Engineer: The target is ferric uptake regulation protein: MASKLELICQAANIKMTPQRKVIAEVISNSSDHPDVEEIYKRANLIDPNISLATVYRTVSLLELHNLLKKLEIGDGKARYEANYSNARHHHHLIDVDSGEILEFADEELEQLKEKIAKKLGYELTDHRLELYGKKIKPE

The starting nanobody, numbered sequentially along its chain, is: QVQLQESGGGLVQPGGSLRLSCAASGSISGAFAVGWYRQAPGKQREPVAISFRGGETEYAEPVKGRFTISRDNAQNKVYLQMNSLKPEDTAVYYCWLDRDPSGRSSWGQGTQVTVSS

Predicted complex (target, then binder):
């Protein structure tokens, strides 16, 4: 069964070699926003012939075609997530201690962004929002 | 760590050409990838063209056939030849470099390209 990212790549006329299918499957099944090394480790377990260079080239190709989002957070390594056409209005919170990335969406936040743009005389066409924080210590 | 300096931006009419140049403060011959990103006003920065070590190149779909990336390893320069320019190519163009696949990117300060009649 083809991964969700593989299907989107095929719809975008990206040639899906066997190694690209494995890499797309890894990314599609990852919810933790992996960097290139983690994608490589996971892909290599499935197909030992996949190299780090192949993963990097595949990720770069998919980013070029707007099929992956590259998350350049702080001074850390770039992280990646699939760019699904219907995955609108989700944002990221970065744990400043661990580097973990949490996804969130909030309808009131989306309405507020459009309200602010309209108040300034603009129609909102795009946005970028990233939150940074520390875990609240449990008692 | 490697410093990058873009030049060659400017104002050009639709259908015109520009050649962007990027000078690196260090060797680019060992870099895993070099290339160009662009950022239009109010948009997210997007990749335009990539040149991998070994000579393979990749292009974003909107620029295929119109833009050509090249490099001069001896002079530590990267170029972007931009032909058949369109108003939608208007953006700040950034040179970038990855020394290795898992490391941090180096970025230039950007050069403005404006395509307008």
């Amino acid at each position: 069964m083809a991964s969700k990212l593989e299907l989107i790549c095929q719809a975008a006329n990206i040639k899906m070699t066997p190694q690209r299918k494995v890499i797309a499957e890894v990314i599609s099944n990852s919810s933790d926003h992996p960097d290139v090394e983690e994608i490589y480790k996971r892909a290599n377990l499935i197909d030992p012939n996949i190299s780090l260079a192949t993963v990097y080239r595949t990720v770069s190709l998919l980013e070029l075609h707007n099929l992956l989002k590259k998350l350049e957070i702080g001074d850390g390594k770039a992280r990646y997530e699939a760019n699904y056409s219907n995955a609108r209005h989700h944002h990221h919170l970065i744990d400043v201690d661990s580097g973990e990335i949490l996804e969130f969406a909030d309808e009131e936040l989306e309405q507020l962004k459009e309200k602010i743009a309209k108040k300034l005389g603009y129609e909102l066409t795009d946005h970028r929002l990233e939150l940074y924080g520390k875990k609240i210590k449990p008692e | 760590q490697v410093q990058l300096q873009e030049s060659g931006g400017g104002l050009v009419q639709p259908g015109g050409s520009l050649r962007l140049s990027c000078a690196a403060s260090g060797s680019i011959s060992g870099a895993f990838a070099v290339g160009w990103y662009r950022q239009a006003p109010g948009k997210q920065r997007e990749p335009v063209a990539i040149s991998f070590r070994g000579g393979e190149t990749e292009y974003a779909e909107p620029v295929k056939g119109r833009f050509t990336i090249s490099r001069d390893n001896a002079q530590n320069k990267v170029y972007l030849q931009m032909n058949s320019l369109k108003p939608e190519d208007t953006a700040v163009y950034y040179c970038w470099l990855d020394r290795d696949p898992s490391g941090r990117s180096s970025w230039g300060q950007g050069t403005q390209v404006t395509v307008s009649s």

All structures and outcomes here are a model's predictions, plausible but not verified by measurement.

What do p.Glu56Asp in the binder's CDR2 and p.Arg104Asn in CDR3 do?

Analyst: Computed binding goes down, and the starting design remains the reference. There, binder Glu56 forms a salt bridge with target Arg57, and binder Arg104 rests against target Asp75. Shortening both side chains could weaken those contacts, but the variant has no reliable pose to confirm it.

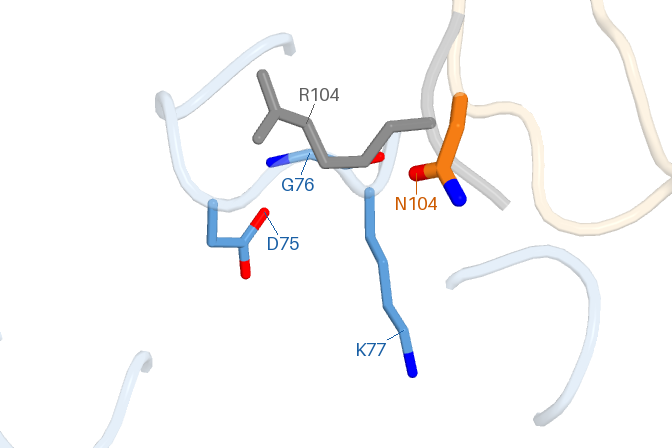
Replacement p.Arg104Asn near target Asp75, Gly76 and Lys77, with the old side chain gray, the new one orange and target residues blue. Throughout, dashed lines are the polar contacts of just the one model drawn; the discussion ignores those that don't recur across predictions.

Engineer: What about p.Gly103Met and p.Ser105Arg, both in CDR3?

Analyst: Computed binding goes up, making this the reference. Binder Ser105 only grazed target Lys70. Arginine lies along that lysine despite their like charges, forms a salt bridge with target Glu63, and hydrogen-bonds through its backbone to target Glu72. Binder Met103 brushes target Gly76, Lys77 and Ala78, where glycine had no steady contact.

Elsewhere, binder Asp98 gains a salt bridge with target Lys70 and binder Ser102 pairs backbones with target Ala78, while some helix packing is lost. A better anchored CDR3 probably explains the gain, though neither replacement is isolated.

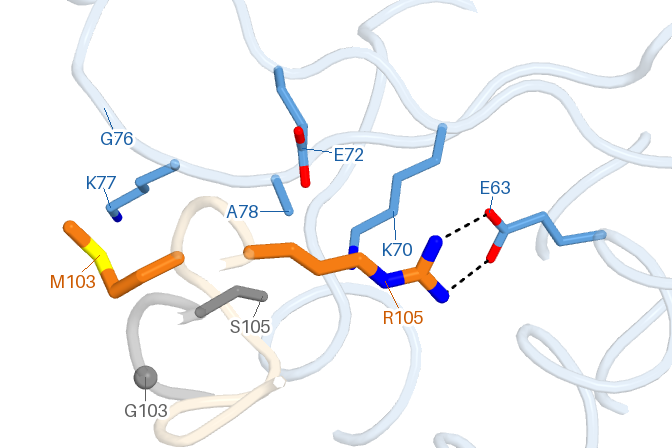
Replacements p.Ser105Arg and p.Gly103Met with target Glu63, Lys70, Glu72 and Gly76 to Ala78.

Engineer: How does p.Ala33Met in CDR1 fare with p.Glu58Val in CDR2 and p.Arg104Asn?

Analyst: Computed binding goes down sharply, with no dependable pose. In the reference, binder Ala33 touches target Tyr56, binder Glu58 lies against target Leu61 and Leu64, and binder Arg104 engages target Glu72 and Gly76. Methionine might crowd the tyrosine, or valine fall short of the leucines, but the effects cannot be separated.

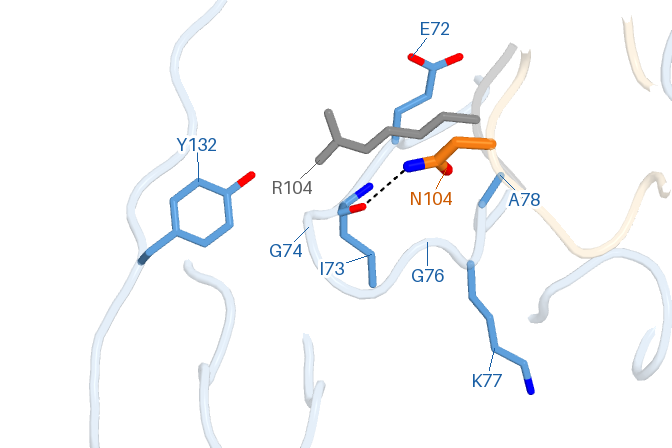
Replacement p.Arg104Asn beside target Glu72, Ile73 and Gly76.

Engineer: And p.Tyr59Arg in CDR2 with p.Arg105Ser?

Analyst: This variant's computed binding goes down a long way. Binder position 59 is marginal either way: tyrosine skims target Leu64 and His65, arginine only Leu64. Binder Ser105 gives up the salt bridge to target Glu63, and neighbouring CDR3 hydrogen bonds to target Glu72 and Ala78 disappear. That suggests the arginine at 105 steadies the whole loop.

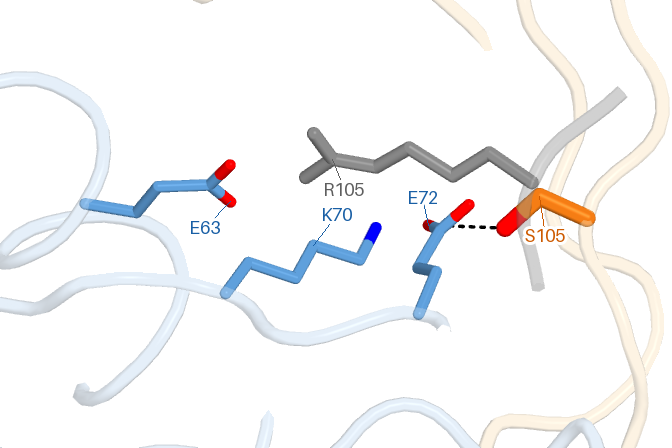
Replacement p.Arg105Ser with target Glu63, Lys70 and Glu72.

Engineer: What happens with p.Phe32Lys in CDR1 and p.Arg104Asn?

Analyst: Computed binding goes up, and both are carried forward. Binder Lys32 leans on target Tyr56 as phenylalanine did, presumably through its hydrocarbon stem. Binder Asn104 keeps the arginine's contacts with target Glu72 and Gly76, but trades a hydrogen bond to the backbone of Glu72 for one to that of target Ile73. These small differences do not clearly explain the gain. They do suggest that asparagine's earlier setbacks depended on the accompanying replacements or the background.

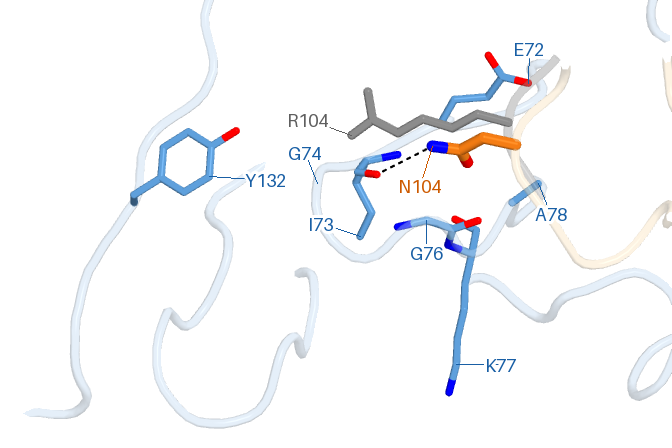
Replacement p.Arg104Asn with target Glu72, Ile73 and Gly76.

Engineer: Suppose we combine p.Phe52Leu in CDR2 with p.Asn104Asp?

Analyst: Computed binding goes down steeply, and the pose is uncertain. Binder Phe52 spans target Tyr56, Arg57 and Ser60, a helix face that leucine may cover less well. Aspartate at binder 104 lacks the amide that can donate a hydrogen bond to target Ile73, and could be repelled by target Glu72.

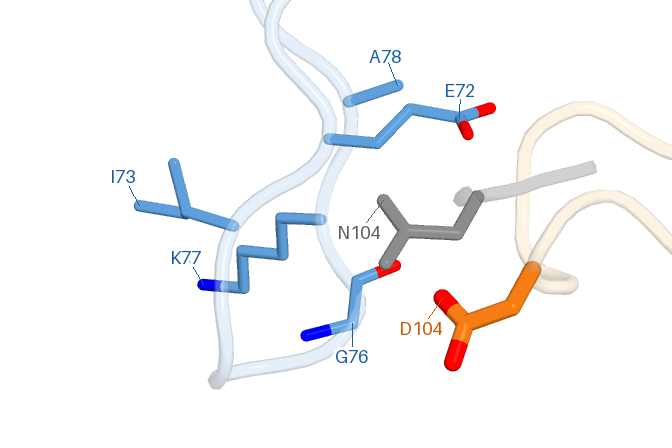
Replacement p.Asn104Asp overlaid on the reference pose, near target Glu72, Ile73 and Gly76.

Engineer: What of p.Arg53Ser in CDR2 and p.Arg99Lys in CDR3?

Analyst: Computed binding is essentially unchanged, so the reference stays. Neither binder position holds a steady target contact before or after, which probably explains the tolerance.

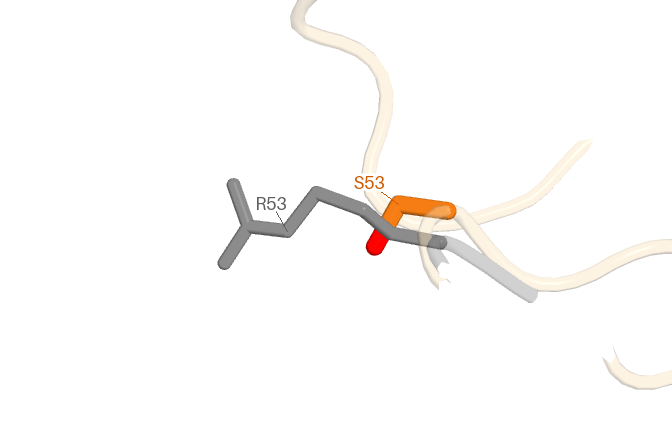
Replacement p.Arg53Ser, with no target residue close enough to draw.

Engineer: How about p.Phe52Tyr, p.Glu56Gln and p.Arg105Leu?

Analyst: Down goes computed binding, by a wide margin and without a trustworthy pose. Leucine cannot reproduce binder Arg105's salt bridge with target Glu63, and tyrosine adds a hydroxyl where binder Phe52 meets the target helix. Binder Glu56 only grazes target Arg57 in this reference, so it seems the least likely cause.

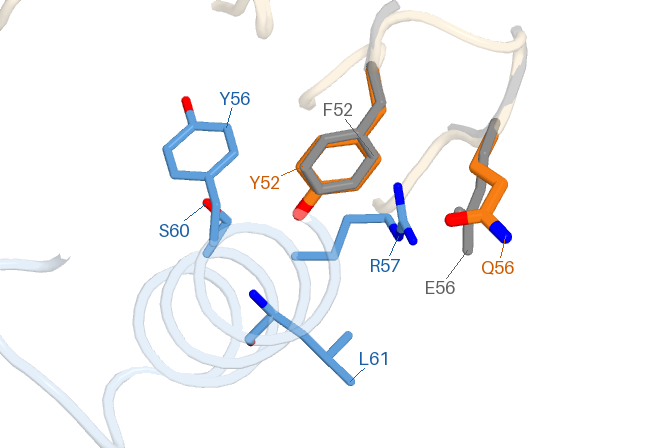
Replacements p.Phe52Tyr and p.Glu56Gln overlaid on the reference pose, with target Tyr56, Arg57, Ser60 and Leu61.

Engineer: And p.Met103Tyr with p.Arg105Asp?

Analyst: Computed binding goes down heavily, and no clear pose emerges. Binder Met103 had only light contacts, with target Lys70 and the Gly76 to Ala78 loop. The charge reversal at binder 105 is the likelier problem: aspartate might suit target Lys70, but would face the acidic Glu63 and Glu72.

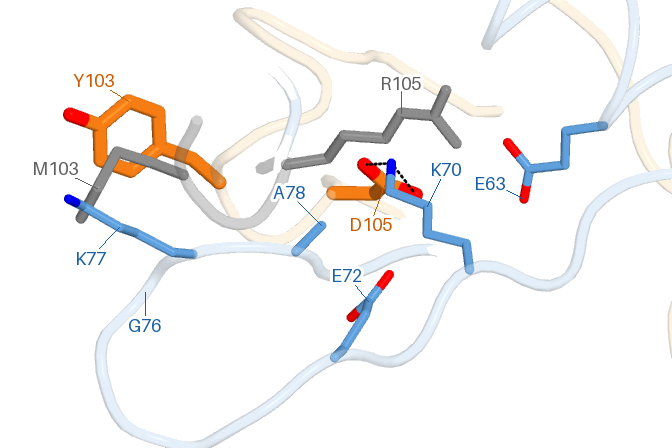
Replacements p.Arg105Asp and p.Met103Tyr with target Glu63, Lys70, Glu72 and Gly76 to Ala78.

Engineer: What does p.Lys32Trp do alongside p.Arg53Ser and p.Arg99Lys?

Analyst: Computed binding goes up, and all three enter the reference. Binder Lys32 touched only target Tyr56, whereas tryptophan also covers target Leu52 and Ala53. The other two replacements still make no steady contact and were neutral on their own, so the credit likely belongs to the broad indole ring burying this hydrophobic patch.

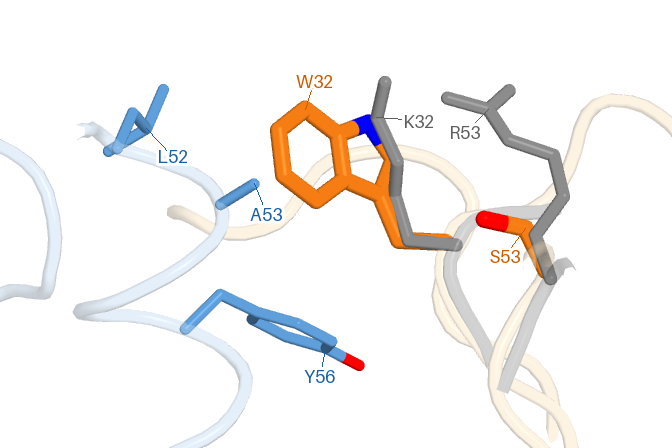
Replacements p.Lys32Trp and p.Arg53Ser with target Leu52, Ala53 and Tyr56.

Engineer: What comes of p.Glu56Asp with p.Pro101Met and p.Asn104Glu in CDR3?

Analyst: They make computed binding go down substantially. Binder Pro101 sat against target Val36 and Tyr56. Methionine shifts to target Leu52, Ala53 and Tyr56, perhaps competing with binder Trp32, which loses Leu52. Binder Glu104 keeps only a glancing contact with target Gly76, without asparagine's backbone hydrogen bond, while binder 56 still just skims target Arg57. The CDR3 links to target Lys70 and Ala78 from binder Asp98 and Ser102 also vanish, suggesting a displaced loop.

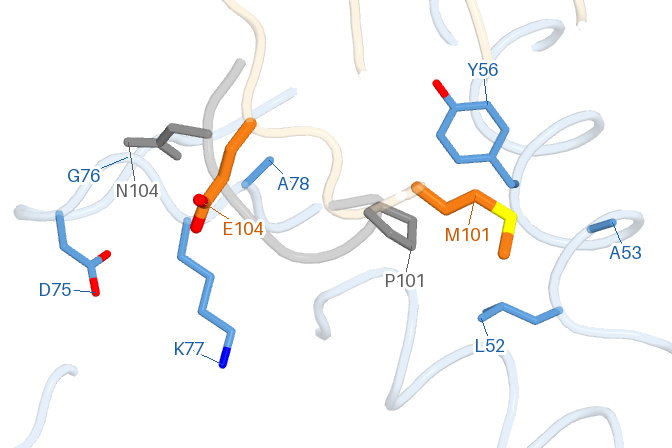
Replacements p.Pro101Met and p.Asn104Glu with target Leu52, Ala53, Tyr56 and Asp75 to Ala78.

Engineer: Consider p.Phe52Gln with p.Asp98Asn and p.Arg105Lys in CDR3.

Analyst: Computed binding goes far down, leaving no credible pose. Glutamine removes binder Phe52's ring from the target helix, and asparagine removes the charge that pairs binder Asp98 with target Lys70. Lysine keeps binder 105 positive but may not match arginine's reach to target Glu63. Any of these could be responsible.

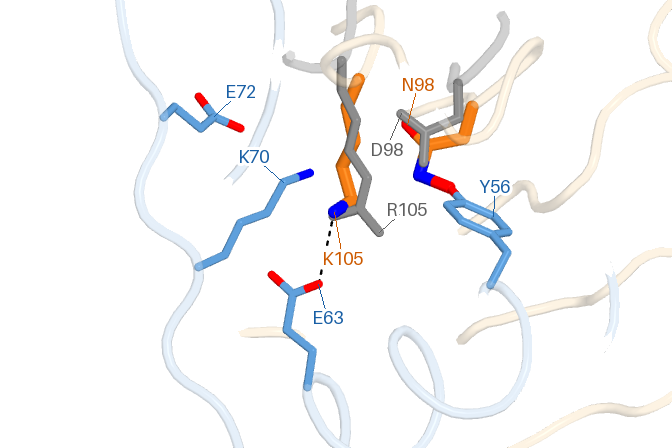
Replacements p.Arg105Lys and p.Asp98Asn with target Tyr56, Glu63, Lys70 and Glu72.

Engineer: What if p.Asn104Arg and p.Arg105Ser restore the starting residues there?

Analyst: Computed binding goes down markedly. Binder Arg104 finds a salt bridge with target Asp75, but drops asparagine's contacts with target Glu72 and Gly76. Binder Ser105 loses the bridge to target Glu63, and binder Asp98 loses its own to target Lys70. The new ion pair apparently cannot make up for that network.

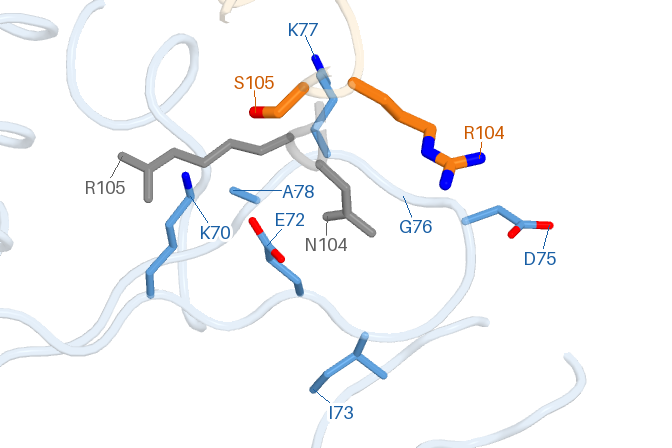
Replacements p.Asn104Arg and p.Arg105Ser with target Lys70, Glu72, Asp75 and Gly76.

Engineer: How do p.Phe52Val, p.Glu58Thr and p.Pro101Gly fare?

Analyst: Computed binding goes down greatly, with the pose unresolved. Each shrinks a binder side chain that touches the target: Phe52 at Tyr56, Arg57 and Ser60, Glu58 at Leu61, and Pro101 at Val36 and Tyr56. Lost packing is a plausible cause, and glycine may also loosen CDR3.

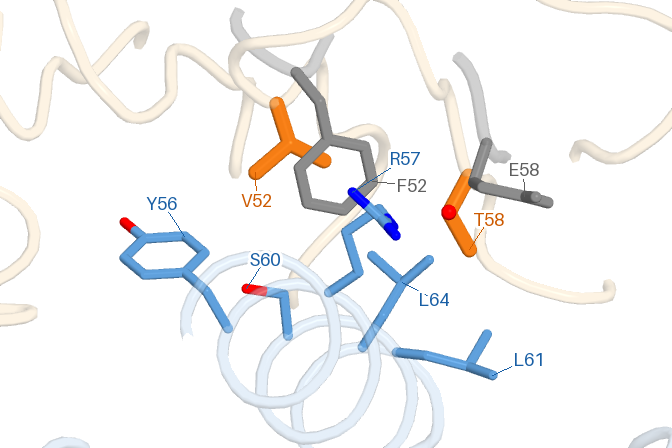
Replacements p.Phe52Val and p.Glu58Thr with target Tyr56, Arg57, Ser60, Leu61 and Leu64.

Engineer: And p.Glu56Gln with p.Arg105Trp?

Analyst: Here computed binding goes down sharply, without a convincing pose. Binder Glu56 had little contact with target Arg57 to lose. Tryptophan at binder 105 offers bulk but no positive charge for target Glu63, so it is the stronger suspect.

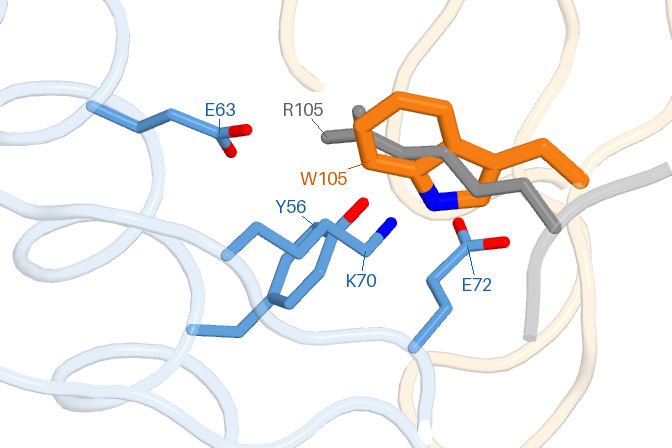
Replacement p.Arg105Trp with target Tyr56, Glu63, Lys70 and Glu72.

Engineer: What about p.Trp32Leu and p.Asp98Trp?

Analyst: Computed binding goes down by a large amount, and the placement is unreliable. Leucine offers less surface than binder Trp32 to target Leu52, Ala53 and Tyr56. Binder Asp98 hydrogen-bonds to target Tyr56 and pairs with target Lys70, a polar setting that probably suits a bulky, uncharged ring poorly.

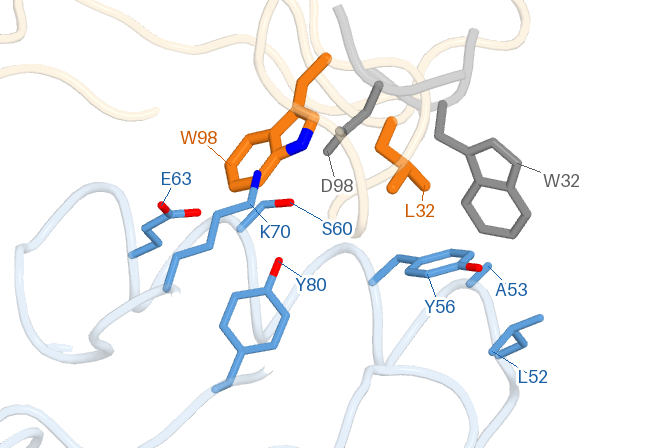
Replacements p.Asp98Trp and p.Trp32Leu with target Leu52, Ala53, Tyr56 and Lys70.

Engineer: What follows from p.Asp98His with p.Ser102Tyr in CDR3?

Analyst: Computed binding goes down a great deal. Binder His98 preserves the hydrogen bond and packing with target Tyr56, but not the salt bridge to target Lys70. Binder Tyr102 settles against target Glu37 and Leu52, giving up serine's backbone bond with target Ala78, and binder Pro101 leaves target Val36. The added packing seems a poor trade for those anchors.

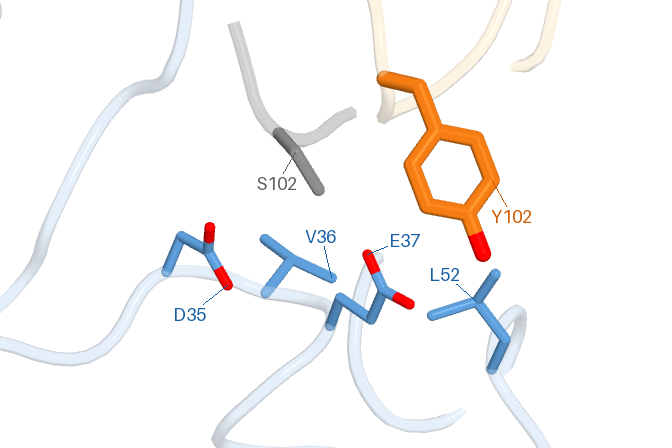
Replacement p.Ser102Tyr with target Asp35, Val36, Glu37 and Leu52.

Engineer: And p.Met103Ile with p.Arg105Ser?

Analyst: Once again computed binding goes down steeply. Binder Met103 rested on target Gly76 and Lys77, while the shorter, branched isoleucine just brushes Gly76. Binder Ser105 forfeits the bonds to target Glu63 and Glu72, and binder Ser102 loses target Ala78. Every return to serine at 105 breaks that Ala78 bond, supporting the idea that arginine organizes the loop.

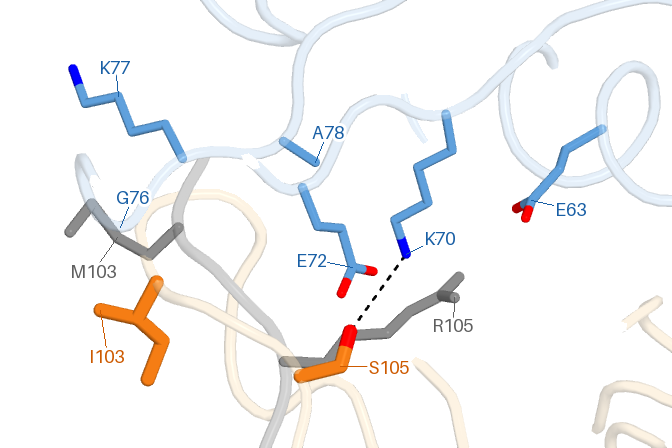
Replacements p.Arg105Ser and p.Met103Ile with target Glu63, Lys70, Glu72 and Gly76 to Ala78.

Engineer: Which design is best overall?

Analyst: The reference carrying p.Phe32Trp, p.Arg53Ser, p.Arg99Lys, p.Gly103Met, p.Arg104Asn and p.Ser105Arg relative to the start. Its computed binding is far higher, and its interface is predicted with confidence.

Its sequence is: QVQLQESGGGLVQPGGSLRLSCAASGSISGAWAVGWYRQAPGKQREPVAISFSGGETEYAEPVKGRFTISRDNAQNKVYLQMNSLKPEDTAVYYCWLDKDPSMNRSWGQGTQVTVSS

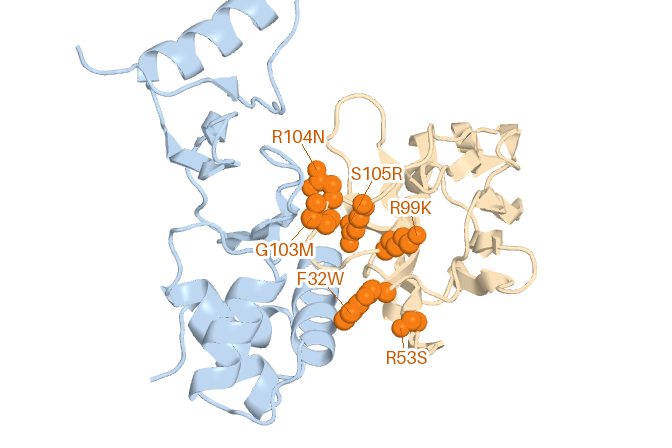
The whole final complex, with the target pale blue, the binder pale orange and side chains that differ from the start as orange spheres.

Engineer: What does this target want from a binder?

Analyst: The predictions favor covering the target helix around Tyr56 with a large aromatic at binder 32, phenylalanine at 52, and compact Ala33 and Pro101, with binder Glu58 reaching target Leu61. They also favor paired charges: binder Asp98 for target Lys70, and binder Arg105 for target Glu63. Binder Ser102, Met103 and the neutral Asn104 fit the target's Gly76 to Ala78 loop through packing and backbone hydrogen bonds. Binder 53 and 99 appear tolerant.

The predictions disfavor replacing binder Phe52, Asp98 or Arg105, putting an acid at 104, or adding bulk at 101 or 102. Those replacements always came with others, so each individual warning remains an inference.